Our target is a bacterial single-stranded DNA-binding protein, or possibly one domain of it. Proteins of this family coat and protect exposed DNA strands during replication and repair.

Here is the target sequence: MAIQTQQSFSGFVASDPQLSRTENGDARLYMKVGKEHYRQEQDGSFTQLETTFHHLVAFKAAAEQGHERLAKGDKVIADGYVREYSYQRDGQNVEGEEFVARRLGHD

The binder is a nanobody, and it starts as: QVQLVESGGGSVQAGGSLRLSCAASGSVSDILATGWYRQAPGKQRELVAAILFNGKTYYADFVKGRFTISRDNAKNTVYLQMNSLKPEDTAVYYCKATTMGDTPLSGRENYWGQGTQVTVSS

Structure prediction before any mutation:
Amino acid sequence: MAIQTQQSFSGFVASDPQLSRTENGDARLYMKVGKEHYRQEQDGSFTQLETTFHHLVAFKAAAEQGHERLAKGDKVIADGYVREYSYQRDGQNVEGEEFVARRLGHD
Amino acid sequence: QVQLVESGGGSVQAGGSLRLSCAASGSVSDILATGWYRQAPGKQRELVAAILFNGKTYYADFVKGRFTISRDNAKNTVYLQMNSLKPEDTAVYYCKATTMGDTPLSGRENYWGQGTQVTVSS
């Protein structure tokens, strides 16, 4: 069996995690996450660039554990995948994305 | 929806100081970051400084310790204290707030103020 890999996200929690239920009764976590970006300068120092913000969702045990353990401001690491979606709004196509975390925790 | 109102611009001699204010109203709890940008005639708008919801700040390299961004949460107002002003700082300064709604279908939205002129004469 080949080594299986996942995408990862590392950043910080940018909103209070919200726990809800899907139609099937599974736990669902929603939170905003932020990612810091840096540029290394010639003198070895780092300059912080603009922080980006993203949607993160988790389900089932990961959702329940994430809601119990994570708070706004915490550093977070997750493995999972990016889900892209599109929809119509006022005749315009709107695209978005979210990170679907299979596992997440404090970084 | 977020509305931003800047104030505090004006004219000053080189070496002087100004304090800009950006008062936010509307859905202010959705604000993740607030920043100051500037645009001189014929140039692109550039970041000056920003402050995140958690109080973390960052500054463009040209600031070099001369400017300080801060926030008063009770007034929903972000300040830019500009010291040791140079003629090169002459520009229109804009406040920008970045929000993102609570649902996965909500996009990231940027709201801009009207701008306030800063003029530094030598």

We number residues sequentially along each chain, without an antibody numbering scheme. The site on the target spans several strands and the adjoining loops. The strands present rings such as Y30, F53, H55, Y85 and Y87 among charged residues such as K32, R83 and E98, while the loops contribute F12, A14, E50 and T51, among others.

Every structure and outcome we will discuss comes from computation rather than measurement. Each design makes one mutation in the nanobody and is compared with the running best, which to begin with is the starting sequence.

## Design 1: G101D

We begin in CDR3, where G101 makes a backbone hydrogen bond to target Y30. With aspartate here, predicted binding is about the same. The backbone now bonds to target K32, perhaps an even trade, and we keep the glycine.

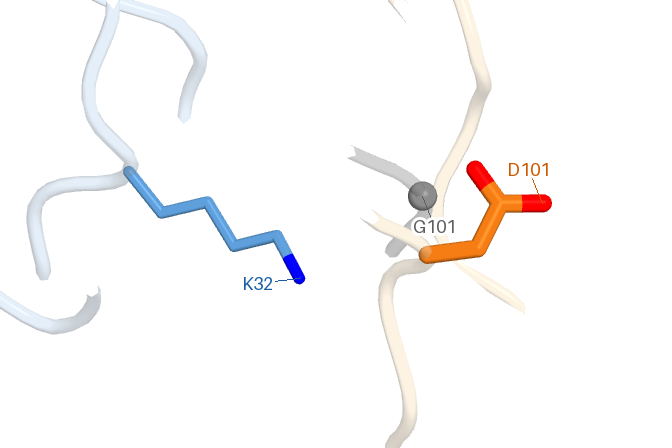
G101D beside target K32, with the old residue in gray, the new one in orange and target residues in blue. Each close-up shows one of several predicted models, with close polar atoms joined by dashes; the discussion ignores those that don't recur across predictions.

## Design 2: T103S

Further along the loop, T103 only grazes target Y30 and H55. Trimming it to serine leaves the modelled interaction essentially unchanged. A backbone hydrogen bond to target H55 appears, and binder P104 settles against target Y85, but these bring no clear gain. The starting sequence remains the running best.

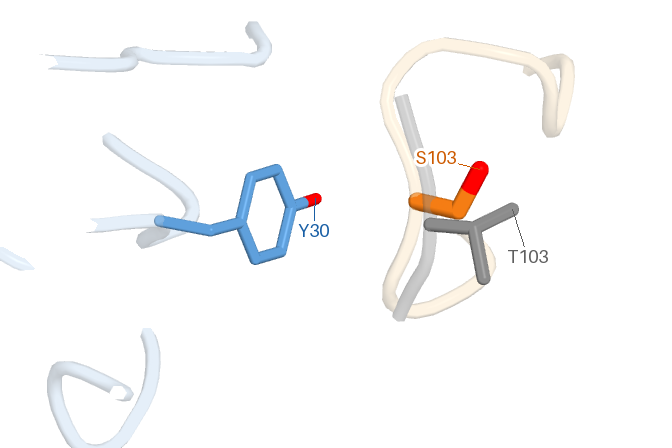
T103S, shown with target Y30.

## Design 3: P104R

Next, arginine replaces the CDR3 proline, which rests on target Y30 and makes a backbone hydrogen bond to target Y85. Predicted binding is stronger, and this becomes the running best.

The arginine keeps the backbone bond, lies against Y85 and forms a salt bridge with target E98. That pairing seems to outweigh the costs: the positive charges of target R28 and R83 are close by, binder G101 loses its bond to Y30, and binder L105 comes off Y85.

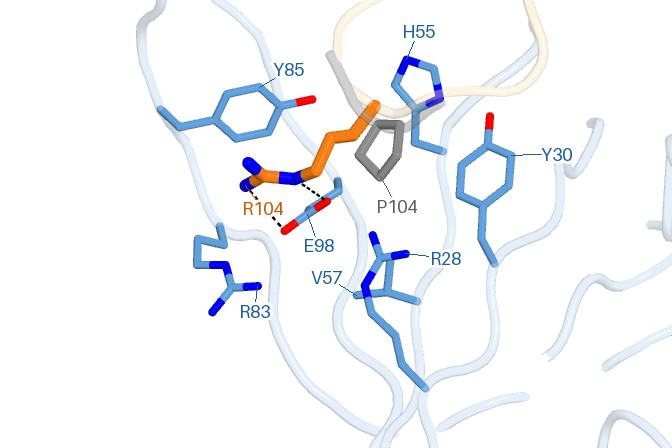
P104R among target R28, Y30, R83, Y85 and E98.

## Design 4: L105T

Its neighbor L105 packs against target Y87 and makes backbone hydrogen bonds to target Y87 and R89. When we substitute threonine, the modelled interaction gets weaker. All of those contacts survive, so they don't explain the drop. Possibly a smaller, more polar side chain covers the tyrosine ring less well.

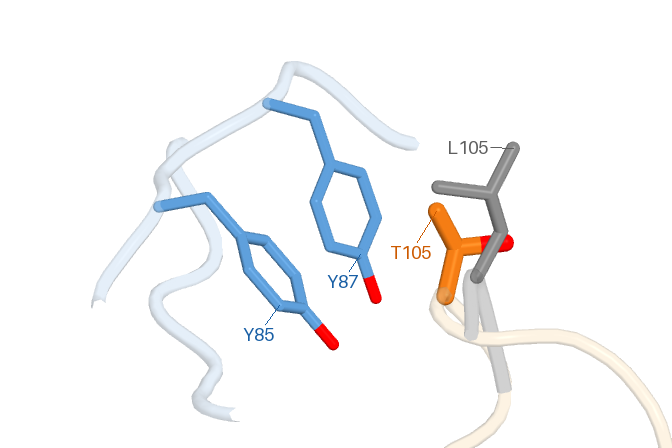
L105T next to target Y85 and Y87.

## Design 5: F53Y

Now we move to CDR2, where the nanobody's own F53 nestles against target F12, A14 and K72. Tyrosine adds just a hydroxyl. Predicted binding is far weaker, and the nanobody can no longer be placed reliably on the target. We have no new contacts to inspect, but this largely nonpolar spot may lack room or a partner for the hydroxyl.

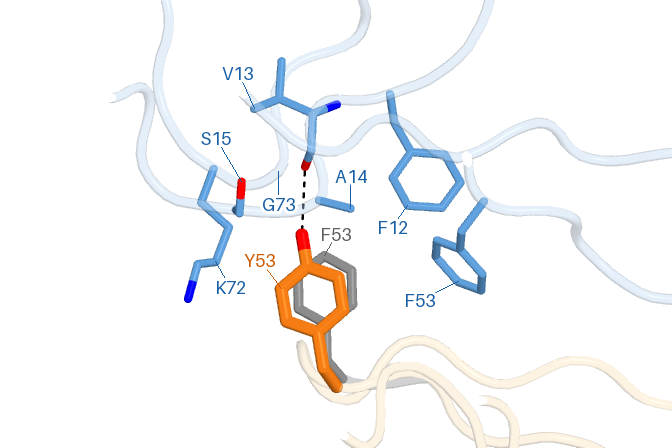
Binder F53Y, with target residues including F12, A14, K72 and G73.

## Design 6: R108F

In CDR3, R108 leans on target F53 and hydrogen-bonds to that residue's backbone and to target H54. The phenylalanine version is far inferior by the score. Its ring packs against both target residues but makes no hydrogen bonds, which suggests that packing alone cannot replace the arginine's polar contacts.

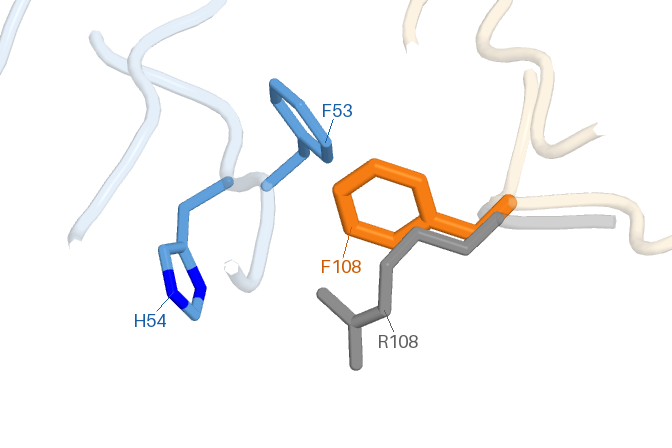
R108F alongside target F53 and H54.

## Design 7: N54F

N54, in CDR2, has no consistent contact with the target, and we change it to phenylalanine. The modelled interaction gets stronger, so N54F joins P104R in the running best.

The new ring meets target F12 and G73, and binder L52 now reaches F12 as well. A previously idle position probably extends the hydrophobic cluster around binder F53.

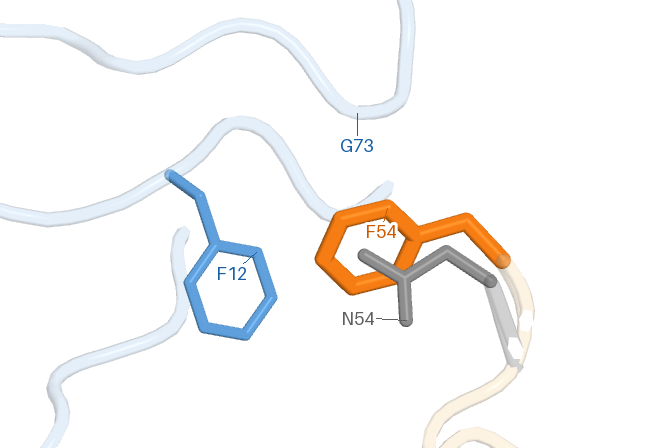
N54F with target F12 and G73.

## Design 8: A33Y

In CDR1, the small A33 sits against target F53. With tyrosine in its place, predicted binding is weaker. The ring touches target E50, T51 and F53, but binder Y58 gives up its hydrogen bonds to T51 and engages target E36 instead. The added bulk appears to win contacts at another residue's expense.

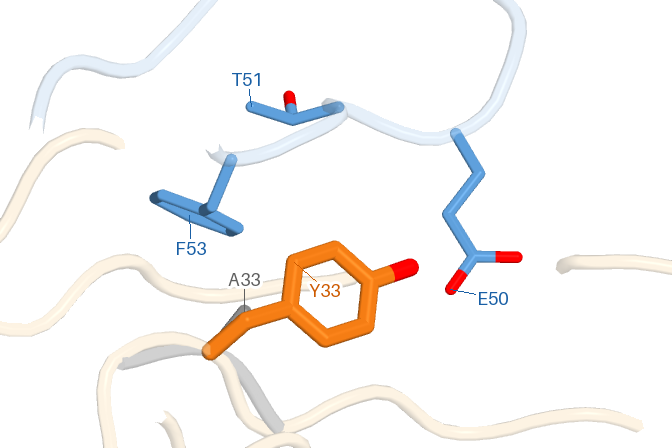
A33Y near target E50, T51 and F53.

## Design 9: A33T

What about threonine for that same alanine on target F53? By the score, this design is level with the running best. Threonine only brushes the ring and is perhaps too short to find a polar partner, so we carry on with alanine.

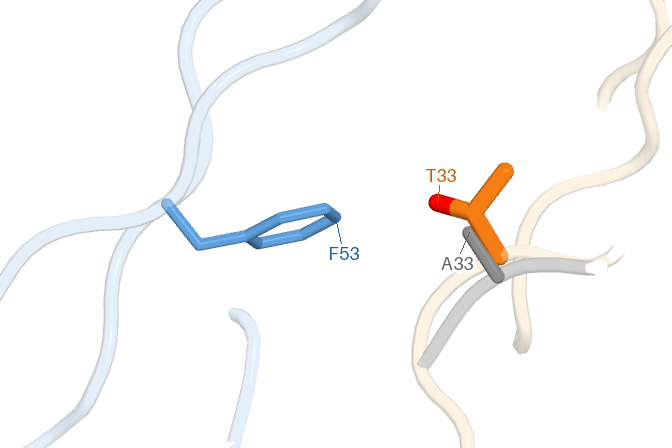
A33T beside target F53.

## Design 10: Y58F

Y58, in CDR2, packs against target Q48 and T51 and hydrogen-bonds to both the backbone and side chain of T51. Phenylalanine removes its hydroxyl, and the modelled interaction gets weaker. The ring now rests on target E36 and Q48 with no bonds to T51, a loss that most likely accounts for the result.

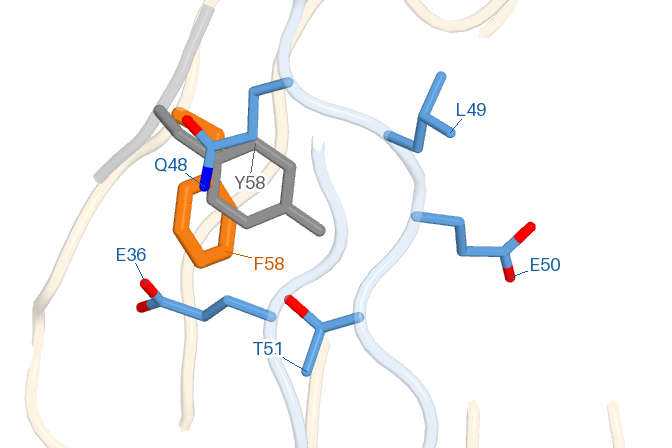
Y58F with target E36 and the stretch from Q48 to T51.

## Design 11: R104Y

We return to R104, which contacts target Y85 and pairs with target E98, close to the target's R28 and R83. Swapping it for tyrosine gives a design that is inferior by the score.

Tyrosine keeps the backbone bond, packs against target H55 and Y85, and removes the crowding of positive charges. It cannot form the salt bridge, however, which supports the idea that E98 is why arginine outperforms both tyrosine and proline.

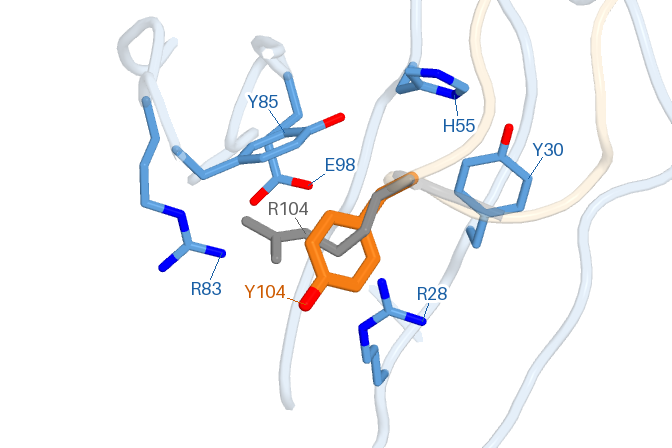
R104Y amid target R28, H55, R83, Y85 and E98.

## Design 12: S106M

S106, in CDR3, makes a backbone hydrogen bond to target H55. With methionine, predicted binding is weaker. That bond persists, and the longer side chain finds no new partner. Elsewhere, binder D102 gains a backbone bond to target Y30, while binder Y58 loses a bond to target T51. The pose may shift a little, but the local contacts offer no clear cause.

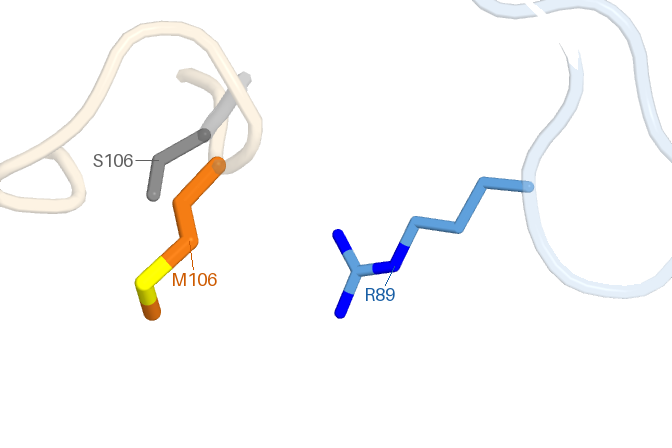
S106M, shown with target R89.

## Design 13: M100F

M100, also in CDR3, lies among target K32, F53, H54 and H55, with a backbone hydrogen bond to K32. We put in phenylalanine, and the modelled interaction gets much weaker. The same partners remain, and binder T98 even gains contact with target F53, so the contacts leave this unexplained. A flexible methionine may fit where a rigid ring sits awkwardly.

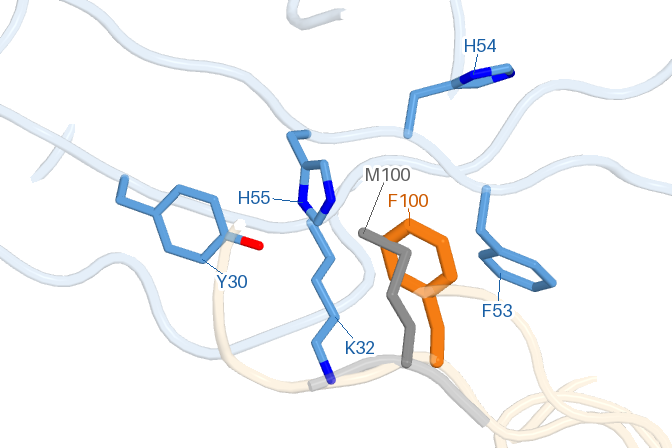
M100F surrounded by target Y30, K32, F53, H54 and H55.

## Design 14: T103L

Here leucine replaces T103, with its light touch on target Y30 and H55. The result is inferior by the score. Leucine does pack against Y30, but the nanobody loses the salt bridge from D102 to target K32, along with hydrogen bonds from Y58 to target T51 and from L105 to target Y87. The local gain apparently costs more elsewhere.

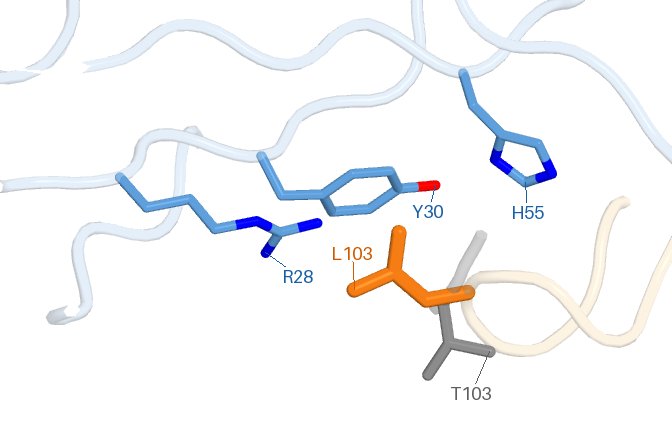
T103L near target R28, Y30 and H55.

## Design 15: M100Q

Back at M100, tucked against target K32 and F53 through H55, we try glutamine, which is similar in length but polar. Predicted binding is much weaker, and no trustworthy arrangement of the complex emerges. Taken with the phenylalanine result, this suggests that the position needs both nonpolar character and an adaptable shape.

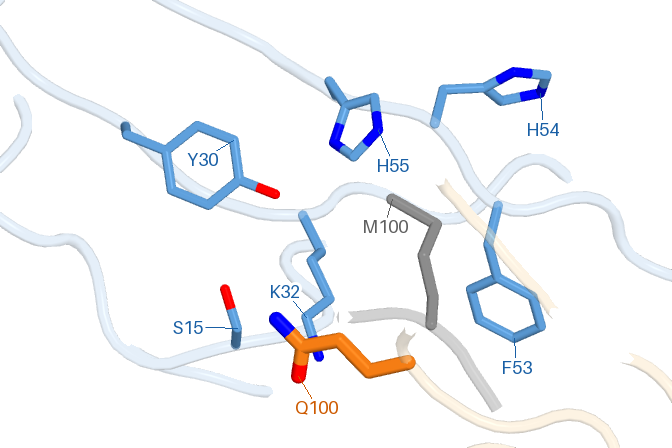
M100Q laid onto the earlier design's pose, by target K32, F53, H54 and H55.

## Design 16: Y58H

Now histidine takes the place of Y58, which touches target Q48 and hydrogen-bonds to target T51. This design is inferior by the score. Histidine packs against Q48 and bonds to it, but loses T51. As with phenylalanine, the likely problem is the absence of tyrosine's far-reaching hydroxyl.

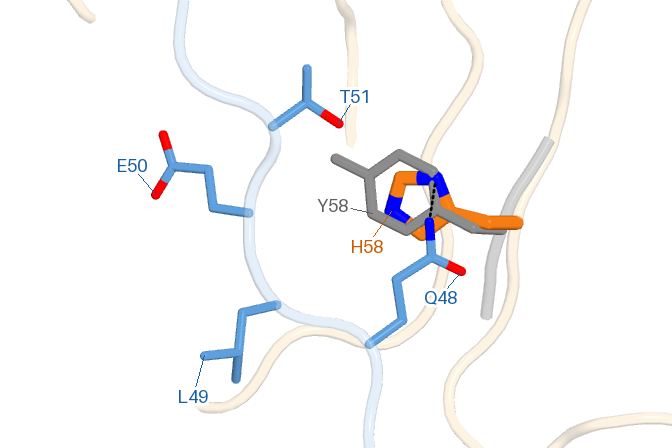
Y58H along target Q48, L49, E50 and T51.

## Design 17: A33Q

We revisit A33, the CDR1 alanine resting on target F53, this time with glutamine. Predicted binding is stronger, and the mutation enters the running best.

Glutamine keeps the packing and adds a hydrogen bond to target T51, although binder L105 loses its backbone bond to target Y87. It plausibly reaches farther than threonine while staying slim enough, unlike tyrosine, to leave binder Y58 undisturbed.

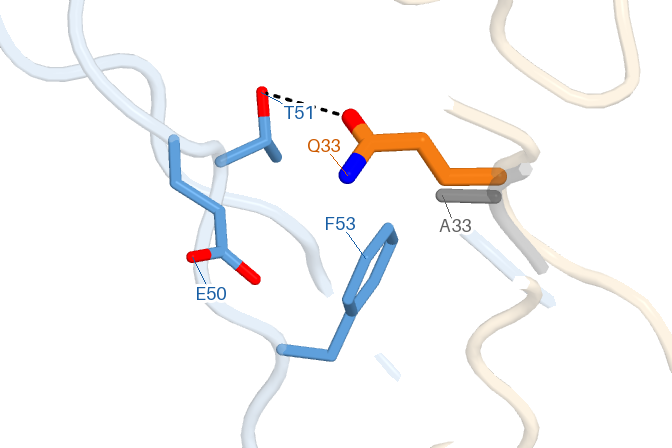
A33Q with target E50, T51 and F53.

## Design 18: L105T

In this background L105 simply packs against target Y87, and we again substitute threonine. The modelled interaction gets weaker. Threonine retains the packing and restores backbone bonds to target Y87 and R89, while framework residue D61 loses contact with target T47. Seeing the same outcome in two backgrounds suggests that leucine's larger nonpolar surface matters.

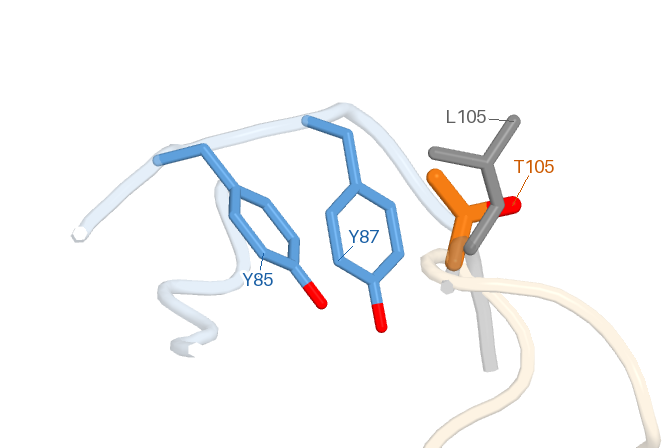
L105T in the A33Q background, beside target Y85 and Y87.

## What this target wants

The best design overall is design 17, carrying A33Q/N54F/P104R. Its predicted binding is far stronger than that of the starting nanobody, and its interface is modelled with confidence.

Here is its sequence: QVQLVESGGGSVQAGGSLRLSCAASGSVSDILQTGWYRQAPGKQRELVAAILFFGKTYYADFVKGRFTISRDNAKNTVYLQMNSLKPEDTAVYYCKATTMGDTRLSGRENYWGQGTQVTVSS

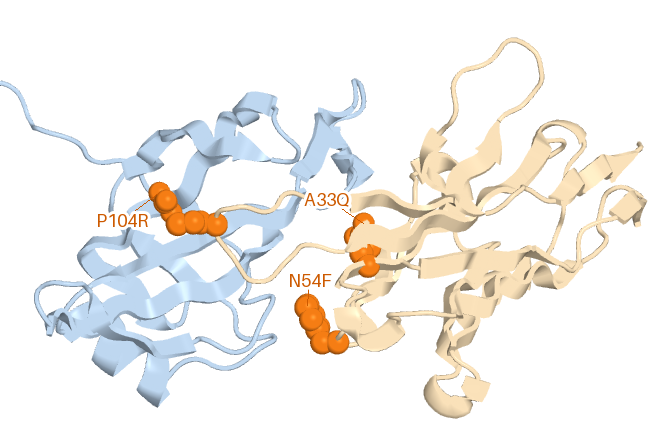
The final complex, with the target in pale blue, the nanobody in pale orange and the side chains of A33Q/N54F/P104R as orange spheres.

So what do the predictions favor? First, they favor well-fitted nonpolar side chains: methionine at binder position 100 against target K32 and F53 through H55, phenylalanines at 53 and 54 around target F12, and leucine at 105 on target Y87.

Second, they favor polar side chains long enough to reach particular partners. Arginine at 104 pairs with target E98, and arginine at 108 bonds to target H54 and the backbone of target F53. Tyrosine at 58 and glutamine at 33 both bond to target T51.

They most strongly disfavor added polarity at binder 53 or 100, a rigid ring at 100, and trading the hydrogen bonds at 108 for packing alone. They also argue against a large ring at 33 and bulkier nonpolar residues at 103 or 106. On this target, a new contact tends to help predicted binding when it leaves the existing anchors in place.